Researcher: The target is a putative ABC transporter ATP-binding protein from Actinomycetes: MSLALHGVTFRYDRHGPDVLQDVNLQVAPGRVVGLMAPSGGGKSTLLRIAALLLTPSAGEVSVCGQPVTATGYRVPAVLRRRTSLVAQSPRAATNPRFTLRHIVAEPLCSAAGQLRVDPRRHEERIAELADRVRLSADLLDRHPHQVSDGQLQRAALARALALRPALLLCDEPTAMLDAPTTAVIMRALSDEAGSGAAVLIAAHDRPLLTAVADEVLELGNH

The starting binder is a nanobody, numbered sequentially rather than by an antibody scheme: EVQLLESGGGLVQAGDSLRLSCAASGRTSIINGMGWFRQAPGKEREFVAAINLLFGWTYYADSVKGRFTISRDNAKNTVYLQMNSLKPEDTAIYYCAARGGFNSNPDIWKLGYAYWGQGTQVTVSS

Predicted complex (target, then binder):
Amino acid sequence: MSLALHGVTFRYDRHGPDVLQDVNLQVAPGRVVGLMAPSGGGKSTLLRIAALLLTPSAGEVSVCGQPVTATGYRVPAVLRRRTSLVAQSPRAATNPRFTLRHIVAEPLCSAAGQLRVDPRRHEERIAELADRVRLSADLLDRHPHQVSDGQLQRAALARALALRPALLLCDEPTAMLDAPTTAVIMRALSDEAGSGAAVLIAAHDRPLLTAVADEVLELGNH
Amino acid sequence: EVQLLESGGGLVQAGDSLRLSCAASGRTSIINGMGWFRQAPGKEREFVAAINLLFGWTYYADSVKGRFTISRDNAKNTVYLQMNSLKPEDTAIYYCAARGGFNSNPDIWKLGYAYWGQGTQVTVSS
Repeated sequence: MSLALHGVTFRYDRHGPDVLQDVNLQVAPGRVVGLMAPSGGGKSTLLRIAALLLTPSAGEVSVCGQPVTATGYRVPAVLRRRTSLVAQSPRAATNPRFTLRHIVAEPLCSAAGQLRVDPRRHEERIAELADRVRLSADLLDRHPHQVSDGQLQRAALARALALRPALLLCDEPTAMLDAPTTAVIMRALSDEAGSGAAVLIAAHDRPLLTAVADEVLELGNH
Repeated sequence: EVQLLESGGGLVQAGDSLRLSCAASGRTSIINGMGWFRQAPGKEREFVAAINLLFGWTYYADSVKGRFTISRDNAKNTVYLQMNSLKPEDTAIYYCAARGGFNSNPDIWKLGYAYWGQGTQVTVSS
């Protein structure tokens, strides 16, 4: 399994309510799993635990067949690079001083050991990624404030695909986007699963999820 | 419960074209993918083509790619198989099938079909 959660429970405050309670979830290579929950029902928290950015209060997390007890900087770089997260808000998840080209190039430069983001060393891969998300060359040279939310989310998706992750986690990746942009994003996610990635998509739109997912899990029915 | 009804089969000559139709009825809201399979005498049933009903993504067996086109008419809950440049080896019973959601993984769009039609005969003579 590329992702396995067993009995995952989480609370932010030791005196507060459980945000997640006894969550069990598995995503196999090449599979798409949909995740639904009420607003505030813990979808983003679950995805951050799966991305190894939060430690569960109880239960176990396995990524790419490896049980993981560490989070953040303590996770081996090899494992961190096999997992990508697409956040709901692309503006909150991107550096506003970077062009879209620099945003897409960030993981490539980091994996190559570069001290600065220099897209010129990765031109062929950046062009391939831009094509997959339908970003034109002139859009790549713009900053986040010069593009629509849909265009920026496509750049954030290209960034998430850059290292060919084994596990792709998507937090409402098409929220408030128009139908053409949604179709581009969903096709890219579907094609990643077709190439062997495990994909977990959190969304509110059940028809959208049921059209692409191998299964849909309801969170918050406990 | 989903019912599938194929039509459009028949006898044609090599090089001809033929269009199959499959009308879906019943609880069509639970299906998100439809496909065509075929079975020649003495052979196993084989995948021909599939379409994702929400997004229109299409997938084909290598043996029919470029000659066959799968399409849909959302208003009629109907899927079509346009078969061009027919060959005697295309002779088979053609079955319509339906399933839940699917994506670009070949193990998904070739398998897992829960609902099947009765089949329609296509015969291609030289």

Where does it sit?

Modeller: Against target helices and neighbouring loops. Binder CDR2 residues L54, F55 and W57 cover a largely hydrophobic patch including target A183, M186, L208, A211 and V212. All three CDRs hydrogen-bond to the target backbone at T210–V212, and CDR3 also reaches target S190, D191, G30, R31 and D214.

Every structure and outcome here is a model's prediction, not a measurement. Each variant is compared with the reference, the best design so far.

Researcher: What do N32S in CDR1 and G101P and F102L in CDR3 do?

Modeller: Predicted affinity is far lower. The original residues all hydrogen-bond to the backbone of target T210 or A211, whereas the variant cannot be placed reliably. Proline lacks an amide hydrogen and could disrupt that pairing, but no mutation is isolated.

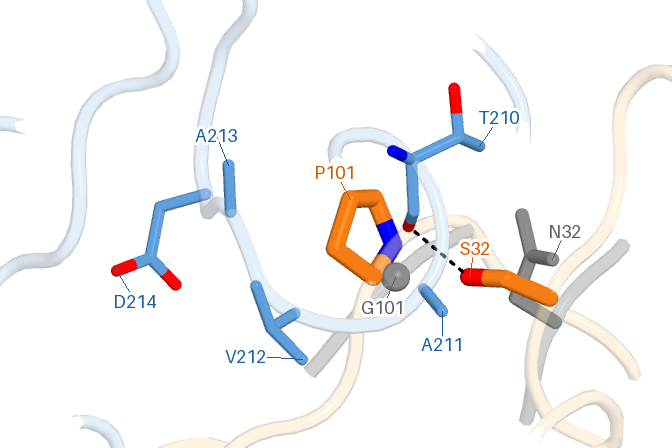
G101P and N32S near target T210–D214, with old side chains gray, new ones orange and target residues blue. Here and below, any dashes link polar atoms that lie close in one sampled model; the text follows the consensus of the predictions, so the two can differ.

Researcher: What about I108R in CDR3?

Modeller: It is superior by the score and becomes the reference. Isoleucine rests against target R31 and D214. Arginine adds a salt bridge to D214, which may outweigh its closeness to the positive R31.

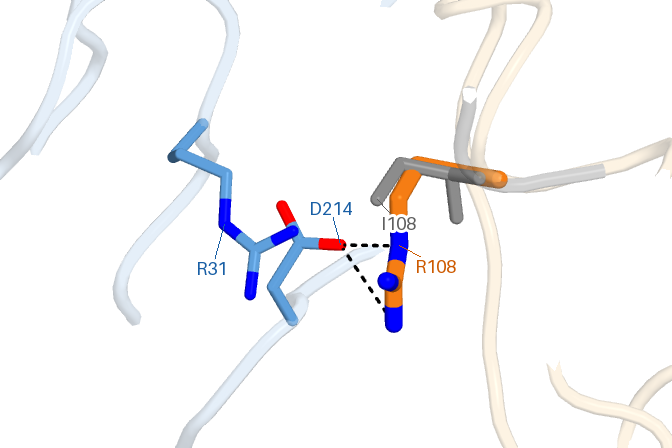
I108R beside target R31 and D214.

Researcher: And N103D, in the same loop?

Modeller: Far inferior by the score. Asparagine touches target V32 and S190 and hydrogen-bonds to D214 and the V212 backbone; with aspartate, the binder's placement is uncertain. Losing a hydrogen-bond donor and adding negative charge near target D214 are plausible causes.

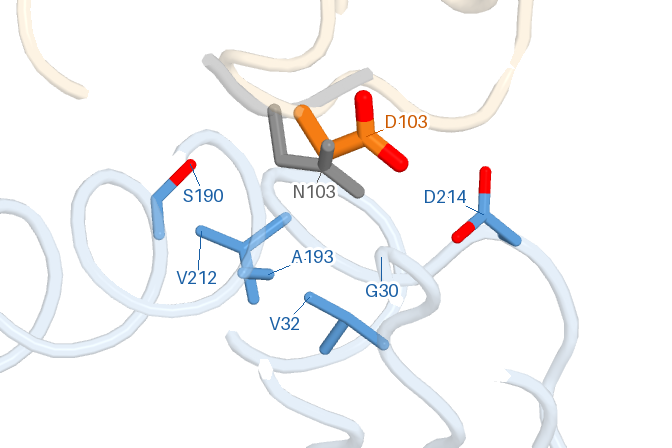
N103D among target V32, S190, V212 and D214.

Researcher: How do W57Y, N105I and R108W fare together?

Modeller: Predicted affinity is much lower, and no dependable arrangement emerges. In the reference, W57 covers target M186, R187, S190 and V212, N105 hydrogen-bonds to the target G30 backbone, and R108 pairs with target D214. The smaller ring or either lost polar group could matter.

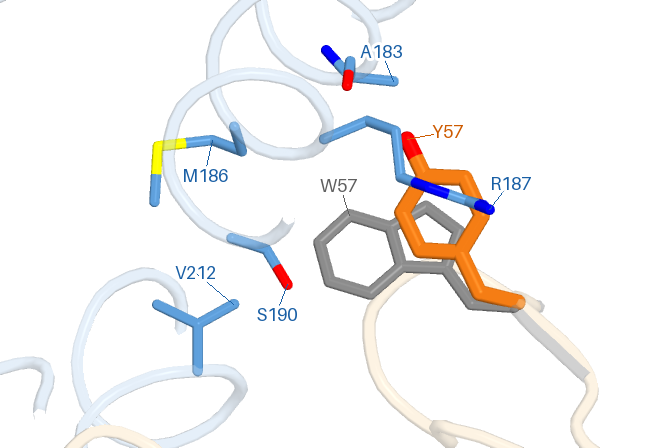
W57Y, laid onto the earlier design's pose, near target M186, R187, S190 and V212.

Researcher: What does R108K do alone?

Modeller: It is inferior by the score, so arginine stays. Both residues form a salt bridge with target D214 and lie near R31, so the contacts do not explain the difference.

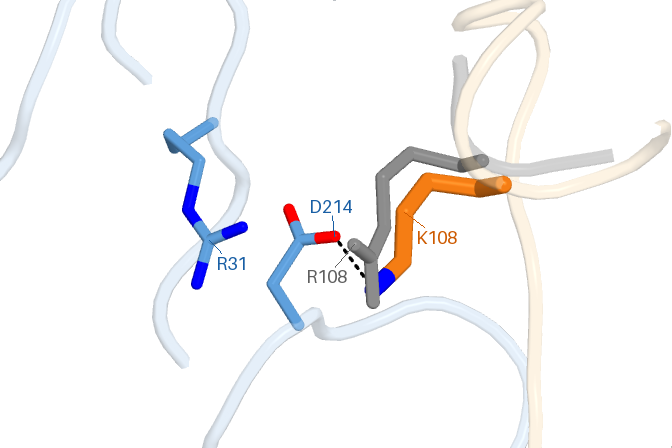
R108K beside target R31 and D214.

Researcher: What about Y59H in CDR2 with G101F and S104T in CDR3?

Modeller: That variant is far inferior by the score and has no trustworthy placement. In the reference, Y59 grazes target S190, G101 pairs backbones with target T210, and S104 hydrogen-bonds to target S190 and D191. Extra bulk may crowd CDR3, though the effects cannot be separated.

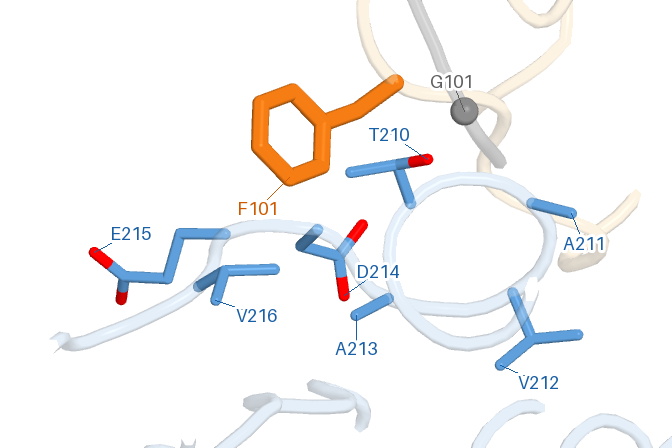
G101F along target T210–V216.

Researcher: And N32S, L54K and Y113E, one in each CDR?

Modeller: Predicted affinity is higher, and all three carry forward. Y113 has no stable contact, whereas E113 forms a salt bridge with R31 on a target strand. S32 adds a hydrogen bond to the target T210 backbone that the reference lacks, while K54 keeps target A211 but leaves L208.

Elsewhere, binder Y59 gains hydrogen bonds to target R187 and D191. Against that, binder G101 loses its backbone bond, F55 and W57 lose some packing, and R99 nears the like charge of target R31. The new salt bridge may help, but the gain belongs to the set.

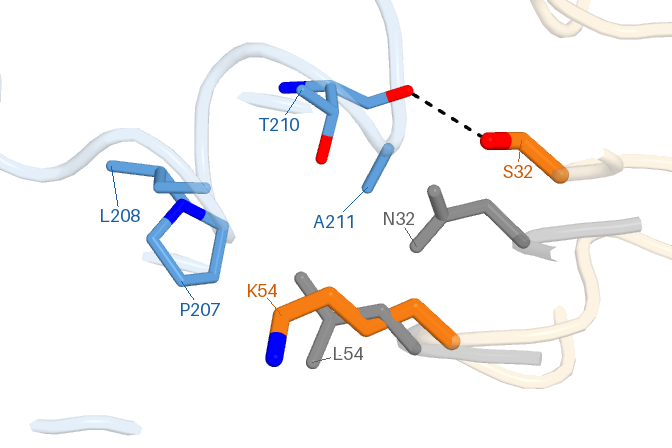
L54K and N32S near target P207, L208, T210 and A211.

Researcher: What happens with G100Y, N103E and E113N, all in CDR3?

Modeller: Predicted affinity is far lower, with the complex left uncertain. In the reference, G100 skims target T210, N103 hydrogen-bonds to the target G30 backbone, and E113 pairs with target R31. Added bulk, a lost donor or the lost charge pair could each contribute.

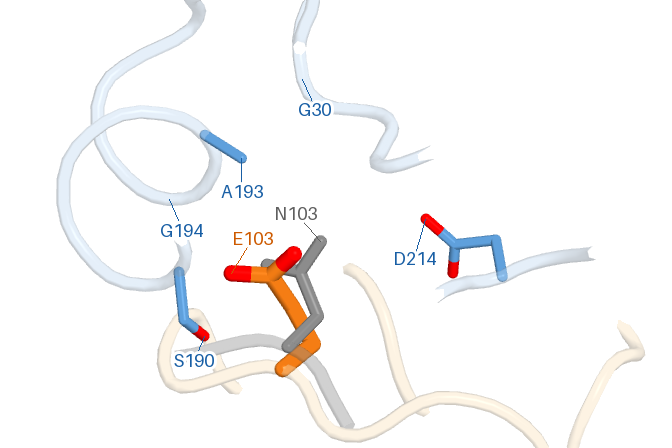
N103E near target G30, S190, G194 and D214.

Researcher: And F102M?

Modeller: Inferior by the score. Phenylalanine only brushes target S190, A211 and V212. The flexible methionine gains a hydrogen bond from its backbone to S190, but binder Y59 loses its bonds to target R187 and D191, perhaps the greater cost.

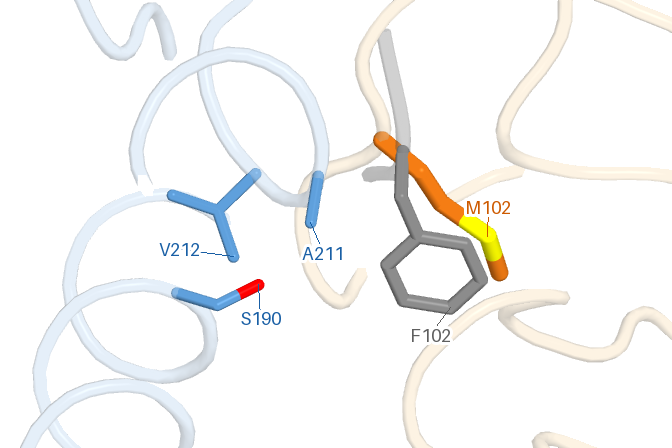
F102M beside target S190, A211 and V212.

Researcher: What if F102M comes with P106F, also in CDR3?

Modeller: The pair is superior by the score and becomes the reference. In place of phenylalanine's glancing contacts, M102 pairs backbones with target A211. Binder N103 moves from target G30 to V32, S190 and the V212 backbone, and binder N105 leaves target G194. Since F102M alone is inferior, P106F makes the difference here. Neither residue at 106 holds a target contact, so removing proline may act through loop shape.

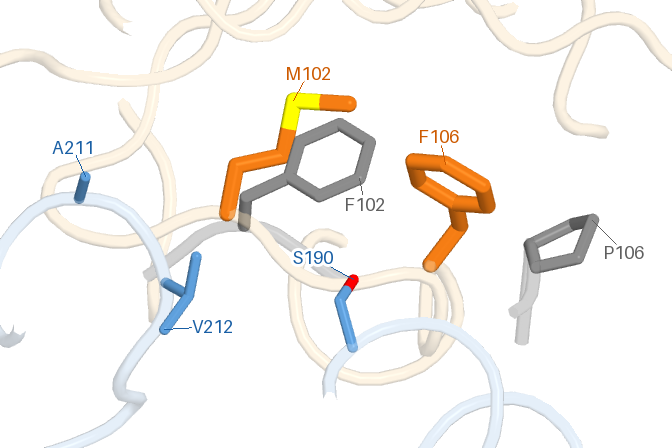
F102M and P106F with target S190, A211 and V212.

Researcher: How does G33S in CDR1 compare?

Modeller: Predicted affinity is higher, and it is kept. Neither glycine nor serine touches the target consistently, suggesting an indirect effect. Binder M102 switches its backbone partner from target A211 to V212, Y59 settles against target D191, and N103 regains the target G30 backbone while leaving V32 and S190.

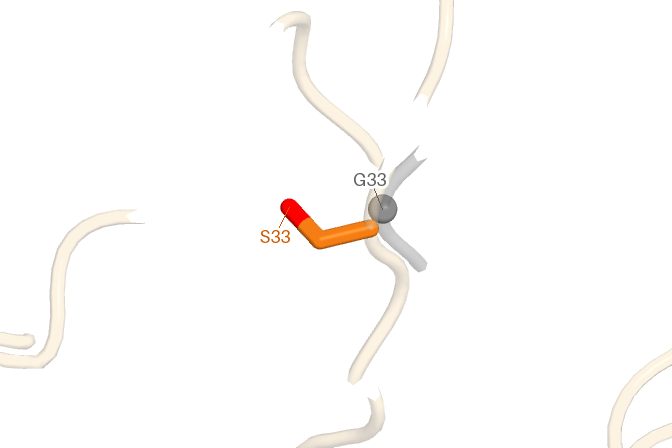
G33S, with no target residue close enough to draw.

Researcher: What about T58D in CDR2 with G100R?

Modeller: Predicted affinity is about unchanged, so the reference stands. Either residue at 58 bonds to target R187 through its backbone. G100 grazes target A213, whereas R100 lies against D214. Binder G101 and M102 add backbone hydrogen bonds to target A213 and S190, without net benefit.

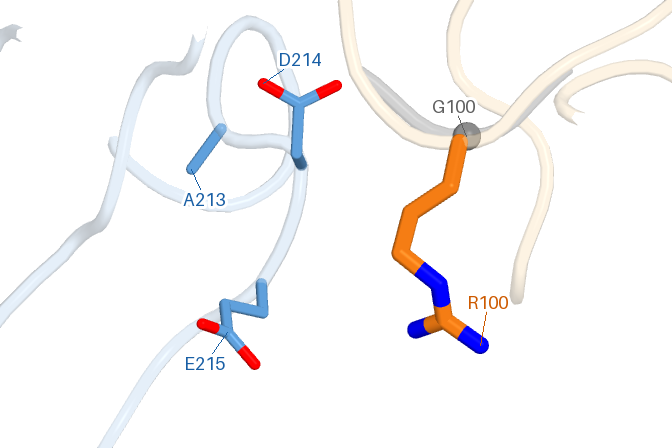
G100R near target A213, D214 and E215.

Researcher: And Y59F, M102T and S104P?

Modeller: Far inferior by the score. Without their hydroxyls, binder positions 59 and 104 stop hydrogen-bonding to target D191 and merely touch target R187 and S190, respectively. Binder T58 also loses target R187, and K54 loses target P207. T102 adds bonds to target S190 and A211, and G101 to target A213, apparently too little compensation.

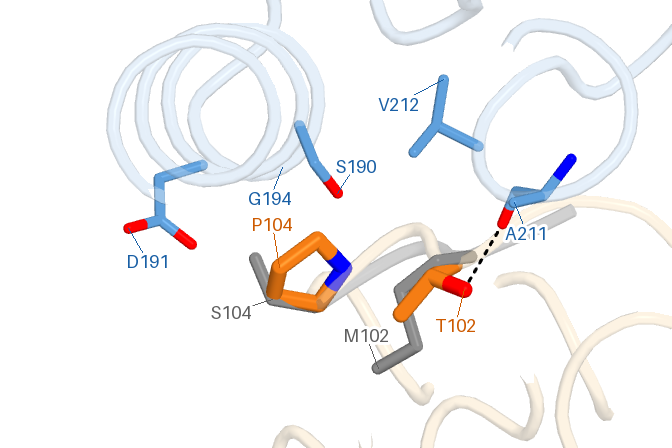
M102T and S104P near target S190, D191, A211 and V212.

Researcher: What do S104R and R108K do together?

Modeller: Predicted affinity is much lower. R104 replaces serine's hydrogen bond to target D191 with a salt bridge and touches G194, while position 108 moves from near target R31 to bond with the P29 backbone. However, binder Y59 loses target D191 and T58 loses target R187. The long arginine may displace them, though it is not tested alone.

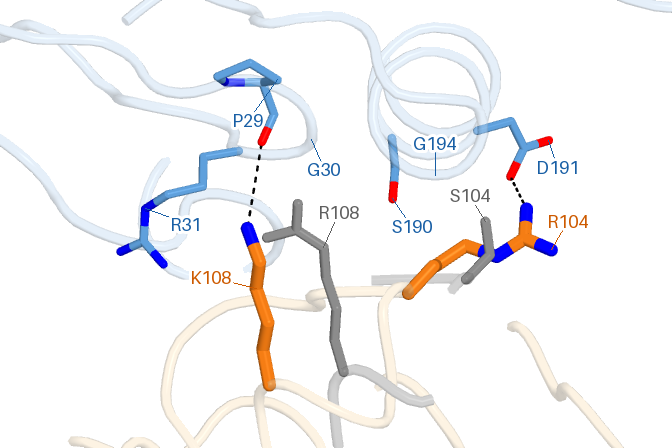
S104R and R108K near target P29, R31, D191 and G194.

Researcher: How about K54L, M102F and R108A?

Modeller: The variant is inferior by the score. L54 keeps target A211 but loses P207, F102 retains the backbone bond to target V212, and A108 has no lasting contact where arginine sits near target R31. Binder W57 trades target A183 for S190, Y59 gains a bond to target R187, and N103 loses target G30. These mixed shifts single out no cause.

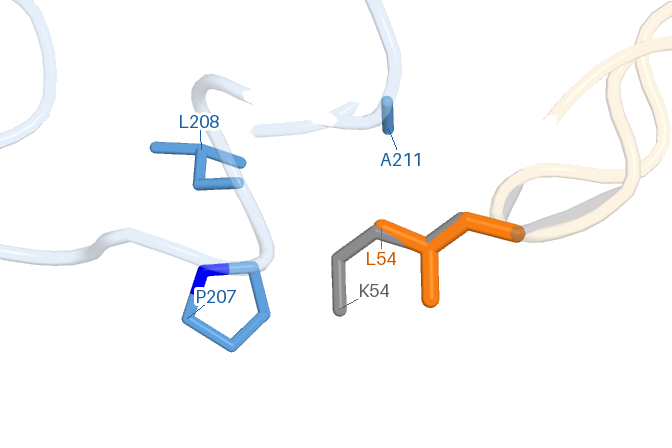
K54L beside target P207, L208 and A211.

Researcher: Which design is best overall?

Modeller: The one carrying N32S, G33S, L54K, F102M, P106F, I108R and Y113E. Its predicted affinity is far higher than the starting design's, and its interface is modelled with confidence: EVQLLESGGGLVQAGDSLRLSCAASGRTSIISSMGWFRQAPGKEREFVAAINLKFGWTYYADSVKGRFTISRDNAKNTVYLQMNSLKPEDTAIYYCAARGGMNSNFDRWKLGEAYWGQGTQVTVSS

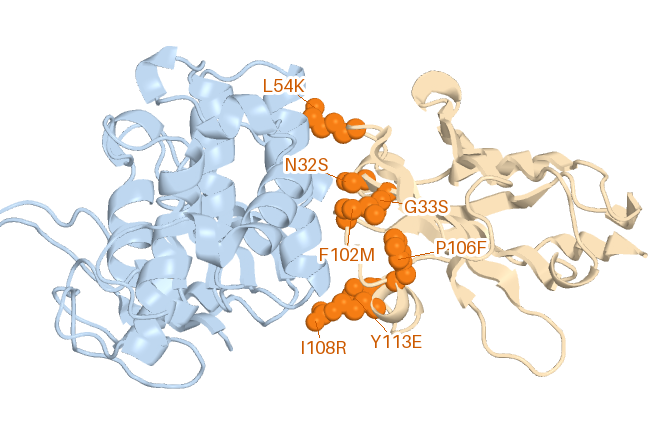
The final complex, with the target pale blue, the binder pale orange and side chains that differ from the start as orange spheres.

Researcher: What does this target want from a binder?

Modeller: The predictions favor aromatic F55 and W57 over the target's hydrophobic helical patch, with K54 against target P207 and A211. Small polar S32, N52 and N103 bond to the target backbone, as does the main chain of M102, while the hydroxyls of Y59 and S104 suit target D191. Binder E113 and R99 complement target R31 and D214. Arginine is preferred to lysine at binder position 108, although its salt bridge is absent from the final design, and S33 and F106 seem to help indirectly.

They disfavor aspartate at binder position 103. With less certainty, because the mutations come in groups, they also argue against glutamate there, proline or bulk at 101, and replacing S104.